Computational notebook: a 94-residue minibinder against an HMA domain-containing protein from Bacteroidota

Target, HMA domain-containing protein: MQKIYFTVMIKVILYSWNEGLKKVSLTKLQIDLLGKSLKESKSNVDLLLEGNKVIFEVENPDLAKVFLHEADKLGVNCKMFVE
Starting binder: SEELEEEKLEEALEEAAVELAEAGVMSPQQIRDALDLIRRAVREGKSERTVQNVILEWYRSGKISERAVVAAIRVMRRVYKTIEAVRAALAALQ

The predicted pose of the binder on its target:
């Protein structure tokens, strides 16, 4: 029996940050793990620092989980949501 | 030529091996497995997404840590970028 496969999109939401946030490491994490450009990655960190939420759509739930856990270690408050 | 592409691939993999070893997040066998995966995928014309999915499967099965995932994907992206640049340069020479 052939399985039907669906692409699952996960939203990862960076909603706030804690004192001591490692800003350069967060920029690098986006580049390394999500393949974002330096410009976009730095812009996202700036938006977060200004009090805005930053949302990523990630097609693999394991990738989303790794990103979430690594971002948390860097001082970001974040959560993931499946739609 | 194909010989030059293979030489550049092996050079990129050697650099990746050093980086993974210096990161300290993978055993020597895990490093070999990651490099073999990338080498085979490049030679077979598989995408970065294919390699990424295998790495994430290793993570899901508990074989590697989250830090190893980050390091492995980082080196994989760099190898693919190097090979794409080599291929573009060779195409320009005709």
């Amino acid at each position: 029996m052939q399985k039907i496969y669906f692409t699952v999109m996960i939203k990862v939401i960076l909603y706030s940050w804690n004192e001591g946030l490692k800003k350069v490491s967060l920029t690098k994490l986006q580049i390394d793990l999500l393949g974002k450009s330096l410009k976009e990655s730095k812009s996202n960190v700036d938006l977060l620092l200004e009090g805005n939420k930053v949302i990523f759509e990630v097609e693999n739930p394991d990738l989303a989980k790794v990103f979430l856990h690594e971002a948390d270690k860097l001082g970001v408050n974040c959560k993931m949501f499946v739609e | 030529s194909e010989e030059l592409e293979e030489e550049k691939l092996e050079e990129a993999l050697e650099e990746a091996a050093v980086e993974l070893a210096e990161a300290g997040v993978m055993s020597p066998q895990q490093i070999r497995d990651a490099l073999d995966l990338i080498r085979r995928a490049v030679r077979e014309g598989k995408s970065e997404r294919t390699v990424q999915n295998v790495i994430l499967e290793w993570y899901r099965s508990g074989k590697i840590s989250e830090r190893a995932v980050v390091a492995a994907i980082r080196v994989m992206r760099r190898v693919y970028k190097t090979i794409e640049a080599v291929r573009a340069a060779l195409a320009a020479l005709q």

The structures and binding outcomes below were all computed, the outcomes from predicted interface scores, and none has been measured.

1. The first mutant carried two mutations in the binder, alanine 21 to arginine in helix 1 and tyrosine 59 to tryptophan in helix 3. It was predicted to improve binding and became the best design so far. Tyr59 had packed against the target's Asp62 and Val66; Trp59 kept both and added Lys65. Residue 21 had no steady target contact before or after. The larger aromatic surface probably helped, though the two mutations were not separated. Nearby, the binder's Glu66 gained a salt bridge to the target's Lys73.

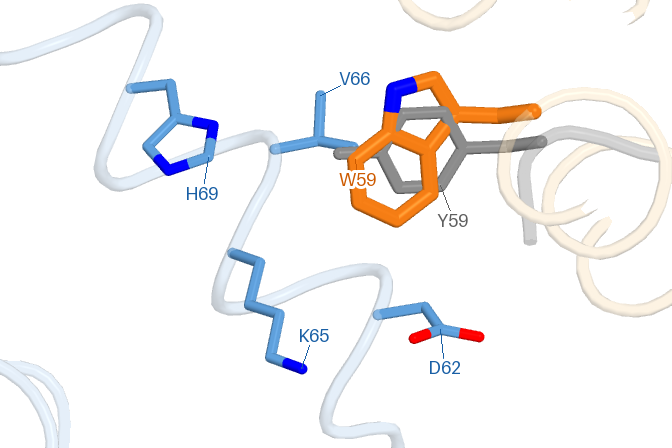
Tyrosine 59 to tryptophan, with the old side chain in gray, the new one in orange and the target's Asp62, Lys65, Val66 and His69 in blue. In every panel, a dashed line is a polar contact in that particular model; the text follows the consensus of the predictions, so the two can differ.

2. Two helix 3 mutations came next, arginine 49 to asparagine and asparagine 53 to glutamine. Predicted affinity stayed about the same, so neither was carried forward. Arg49 had formed a salt bridge with the target's Glu59, and Asn49 made no steady contact. Asn53 had hydrogen-bonded to the target's Asn60, which Gln53 only grazed. Losing both polar contacts cost little in the model, perhaps because this edge of the interface contributes little.

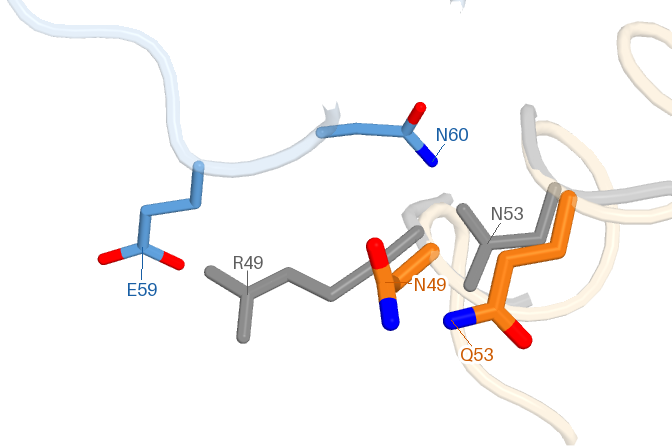
Arginine 49 to asparagine and asparagine 53 to glutamine, beside the target's Glu59 and Asn60.

3. This mutant changed one binder residue, tryptophan 59 to lysine, in helix 3. The mutation was predicted to weaken binding by a large margin, and Trp59 stayed. Where the tryptophan had packed on the target's Asp62, Lys65 and Val66, the lysine made only a slight contact with Val66. The likely reason is the loss of the broad aromatic surface. As this was a single mutation, the drop belongs to position 59 alone.

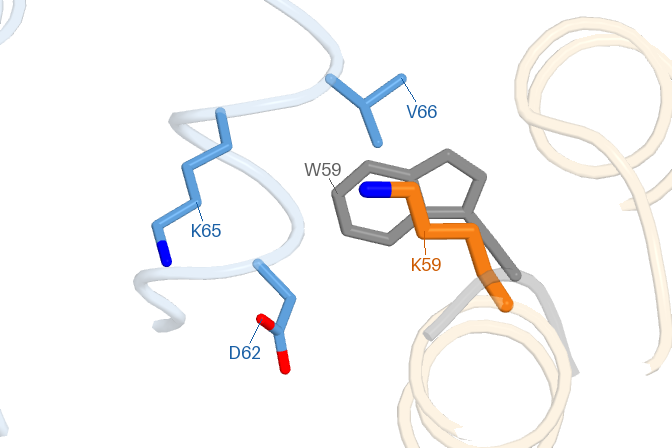
Tryptophan 59 to lysine, beside the target's Asp62, Lys65 and Val66.

4. In helix 4 of the binder, isoleucine 73 to tyrosine was the only mutation. It was predicted to strengthen binding, and the mutant became the best design so far. Ile73 had made only light contact with the target's Asp32, Leu33 and Leu63, while Tyr73 packed firmly against all three. A larger aromatic side chain probably covered the two leucines better. The binder's Asn53 lost its hydrogen bond to the target's Asn60 in this model, evidently without cancelling the gain.

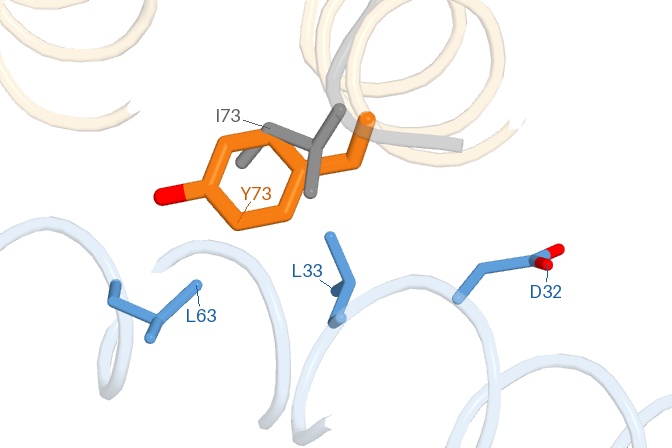
Isoleucine 73 to tyrosine, beside the target's Asp32, Leu33 and Leu63.

5. Arginine 67 to asparagine and valine 70 to histidine, both in the binder's helix 4, were tested together. The pair was expected to hurt binding, and the best design so far was kept. Residue 67 touched the target only lightly before and after. Val70 had packed on the target's Leu29, Asp32 and Leu33; His70 gained a hydrogen bond to Asp32 but lost Leu33. A polar side chain may suit the leucines less well than valine, but the pair leaves the cause open.

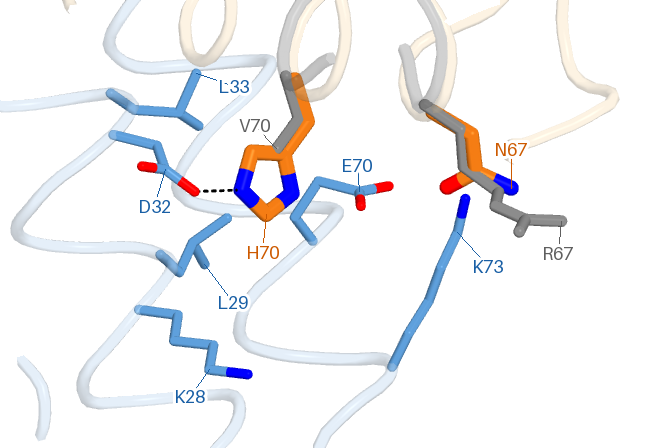
Arginine 67 to asparagine and valine 70 to histidine, beside the target's Lys28, Leu29, Asp32, Leu33, Glu70 and Lys73.

6. Back in helix 3, this mutant paired asparagine 53 to phenylalanine with leucine 56 to valine. Predicted affinity fell far below that of the best design so far, which was retained. Residue 53 barely met the target's Asn60 in either form. Leu56 had packed on the target's Asn60, Asp62 and Leu63, and the shorter Val56 no longer reached Asn60. That lost contact may be part of the explanation, but it looks small beside so large a drop, and the share of each mutation is unknown.

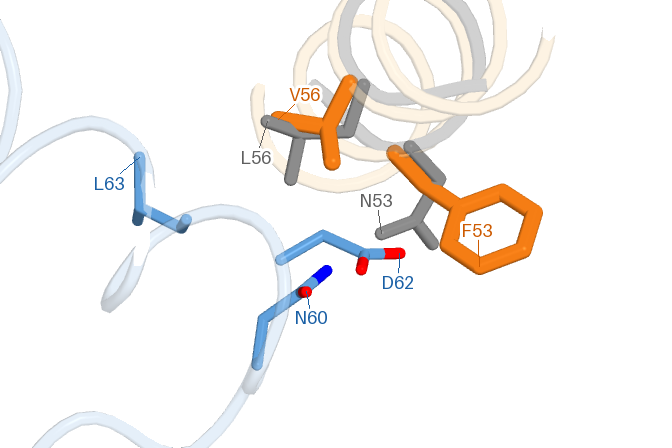
Asparagine 53 to phenylalanine and leucine 56 to valine, beside the target's Asn60, Asp62 and Leu63.

7. A single helix 4 mutation followed, glutamate 66 to alanine. It was predicted to leave binding about the same, and Glu66 stayed in the best design so far. Glu66 had packed on the target's Val66, His69 and Glu70, hydrogen-bonded to His69 and paired with Lys73. Ala66 kept only the packing on His69 and Glu70. Because Glu66 also sat close to the target's Glu70, relief from that like charge may have offset the lost contacts.

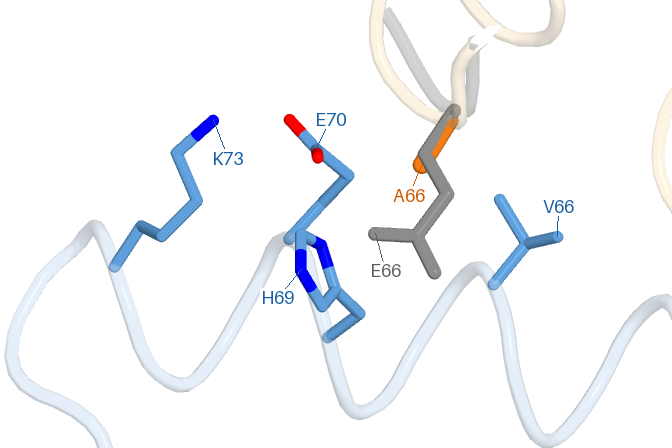
Glutamate 66 to alanine, beside the target's Val66, His69, Glu70 and Lys73.

8. Two helix 4 residues changed here, arginine 67 to glutamate and valine 70 to glutamine. The mutant was predicted to impair binding severely and was dropped. Arg67 had only brushed the target's Glu70, whereas Val70 had packed on Leu29, Asp32 and Leu33. The mutant could not be placed reliably on the target, so its new contacts are unknown. Glu67 would bring negative charge towards Glu70, a plausible penalty, but polar Gln70 may be as much to blame.

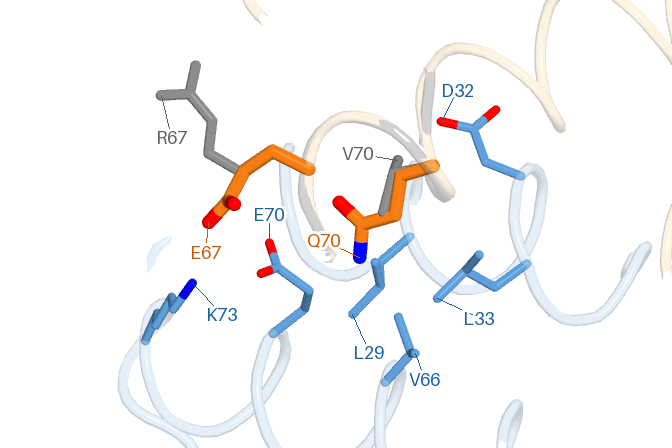
Arginine 67 to glutamate and valine 70 to glutamine, laid onto the earlier design's pose beside the target's Leu29, Asp32, Leu33, Val66, Glu70 and Lys73.

9. Near the end of the interface in helix 4, arginine 77 to histidine was tested alone. The mutation was predicted to weaken binding, and Arg77 was kept. The arginine side chain had hydrogen-bonded to the target's backbone at Ile31, Asp32 and Leu33 while packing on Asp32. His77 kept the packing but bonded only to the backbone of Asp32. Histidine's shorter side chain probably satisfies less of this backbone.

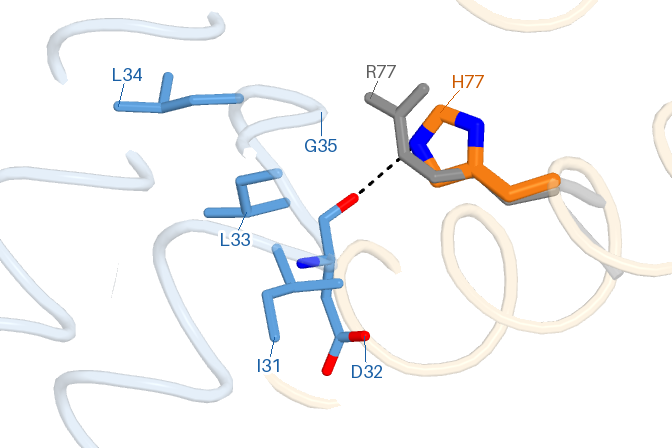
Arginine 77 to histidine, beside the target's Ile31, Asp32, Leu33, Leu34 and Gly35.

10. Leucine 56 to glutamate, in helix 3, was the sole mutation in this mutant. Predicted affinity fell sharply, and Leu56 remained. The leucine had packed on the target's Asn60, Asp62 and Leu63. With glutamate the modelled complex was too uncertain to read contacts from. A negative charge facing Asp62 and Leu63 is a likely cause, and here no second mutation clouds the result.

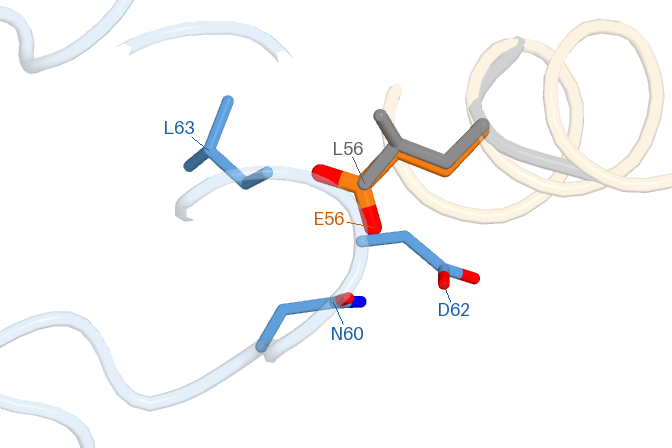
Leucine 56 to glutamate, laid onto the earlier design's pose beside the target's Asn60, Asp62 and Leu63.

11. This helix 4 mutant joined arginine 67 to tyrosine with arginine 74 to methionine. It was expected to hurt binding badly, and the best design so far did not change. Arg67 had made only a faint contact with the target's Glu70, but Arg74 had packed on Asp32 and formed a salt bridge with it. Uncharged methionine cannot replace that charge pairing, which may explain much of the fall. No dependable pose emerged, and the mutations were not tested apart.

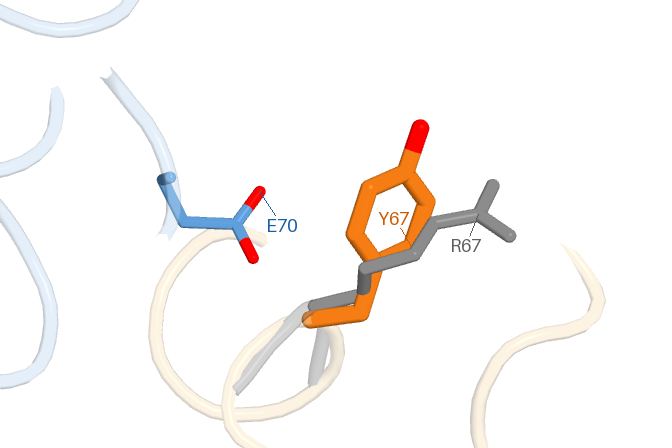
Arginine 67 to tyrosine, laid onto the earlier design's pose beside the target's Glu70.

12. Glutamate 66 to lysine and tyrosine 73 to tryptophan were combined in helix 4. Together they were predicted to weaken binding greatly, so both were discarded. Glu66 had bonded with the target's His69 and Lys73; Tyr73 had packed on Asp32, Leu33 and Leu63. The model offered no trustworthy contacts for the mutant. Lys66 would put like charge near Lys73, a possible reason, but Trp73 could also have been a poor fit.

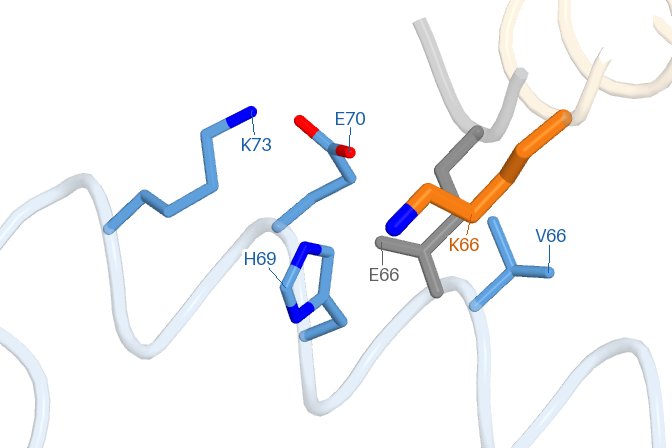
Glutamate 66 to lysine, beside the target's Val66, His69, Glu70 and Lys73.

13. A close relative kept tyrosine 73 to tryptophan but changed glutamate 66 to arginine. This mutant, too, was predicted to impair binding by a wide margin, and the best design so far stood. The same original contacts were at stake, and again the pose was too uncertain to interpret. Arginine shares lysine's positive charge, so repulsion from the target's Lys73 remains possible. Since Trp73 was present both times, the two mutants cannot tell the positions apart.

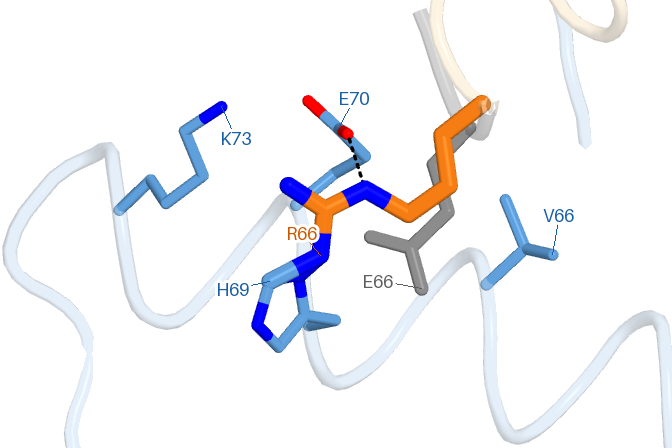
Glutamate 66 to arginine, beside the target's Val66, His69, Glu70 and Lys73.

14. The next mutant took arginine 60 to tyrosine in helix 3 and valine 69 to isoleucine in helix 4. Predicted affinity dropped steeply, and neither mutation was adopted. Arg60 had packed on the target's Asp62 and formed a salt bridge with it, despite sitting near the like-charged Lys65. Val69 had packed on the target's Val66. The loss of positive charge opposite Asp62 is the likelier problem, but the mutations were not separated and the pose was unreliable.

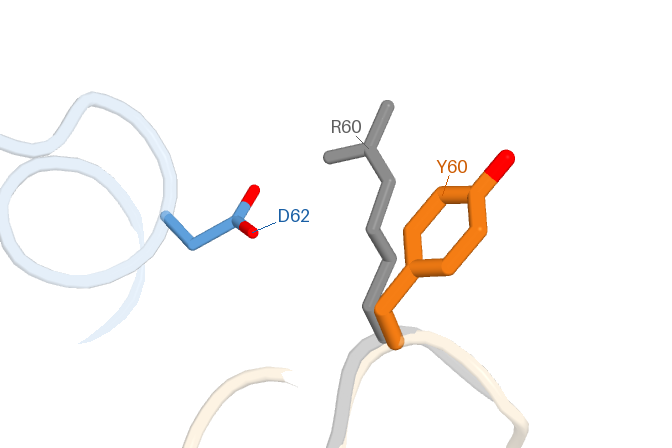
Arginine 60 to tyrosine, laid onto the earlier design's pose beside the target's Asp62.

15. Glutamine 52 to glycine in helix 3 was paired with tyrosine 73 to phenylalanine in helix 4. The mutant was predicted to strengthen binding and became the best design so far. Residue 52 had no steady target contact in either form. Phe73 kept Tyr73's packing on the target's Leu33 and Leu63 but gave up Asp32. Losing the hydroxyl may suit this greasy patch, though glycine's part is unresolved. The binder's Asn53 also regained its hydrogen bond to the target's Asn60, while Arg77 lost some contacts.

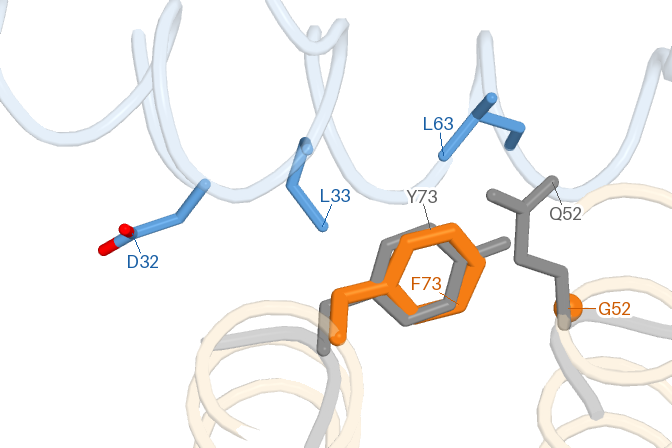
Glutamine 52 to glycine and tyrosine 73 to phenylalanine, beside the target's Asp32, Leu33 and Leu63.

16. Neighbouring helix 3 residues changed together, tryptophan 59 to tyrosine and arginine 60 to methionine. Binding was predicted to weaken drastically, and the previous design was kept. Trp59 had packed on the target's Asp62, Lys65 and Val66, and Arg60 had paired with Asp62. No reliable pose was available for comparison. The starting binder already carried Tyr59 alongside Arg60, so the lost charge of Met60 is a reasonable suspect, though not a proven one.

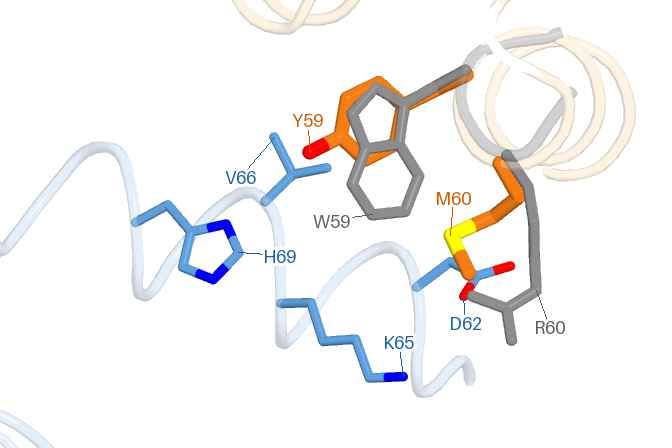
Tryptophan 59 to tyrosine and arginine 60 to methionine, laid onto the earlier design's pose beside the target's Asp62, Lys65, Val66 and His69.

The overall best was the mutant from paragraph 15, predicted to bind far better than the starting binder. It differs by arginine 21, glycine 52, tryptophan 59 and phenylalanine 73.

Final binder: SEELEEEKLEEALEEAAVELREAGVMSPQQIRDALDLIRRAVREGKSERTVGNVILEWWRSGKISERAVVAAFRVMRRVYKTIEAVRAALAALQ

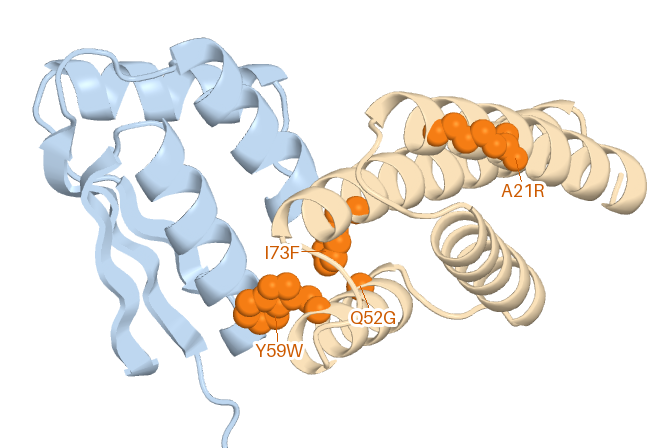
The whole final complex, with the target in pale blue, the binder in pale orange and the side chains that differ from the start as orange spheres.

What this target wants from a binder, as far as the predictions go, is a greasy centre framed by well-placed positive charge. They favor a large aromatic at 59, where tryptophan covers the target's Asp62, Lys65 and Val66 and lysine failed badly. They favor an aromatic at 73 against Leu33 and Leu63: tyrosine improved on isoleucine, and phenylalanine came with a further gain. Tryptophan there appeared only in failing pairs, so it remains doubtful. Leucine suits 56, where glutamate should be avoided; valine is suspect. Valine at 70 looks better than histidine or glutamine, though both were tested alongside changes at 67.

Around that centre, arginine is favored at 60 and 74, facing Asp62 and Asp32, but its replacements were tested only in pairs. Arginine at 77 has firmer support, since histidine alone weakened predicted binding there. Glutamate 66 seems dispensable, as alanine did about as well, but lysine or arginine near Lys73 is a risk. The polar contacts of Arg49 and Asn53 also appear replaceable, at least by asparagine and glutamine together. Above all, the predictions advise against placing negative charge towards Asp62 or Glu70, or trading the central greasy side chains for polar ones.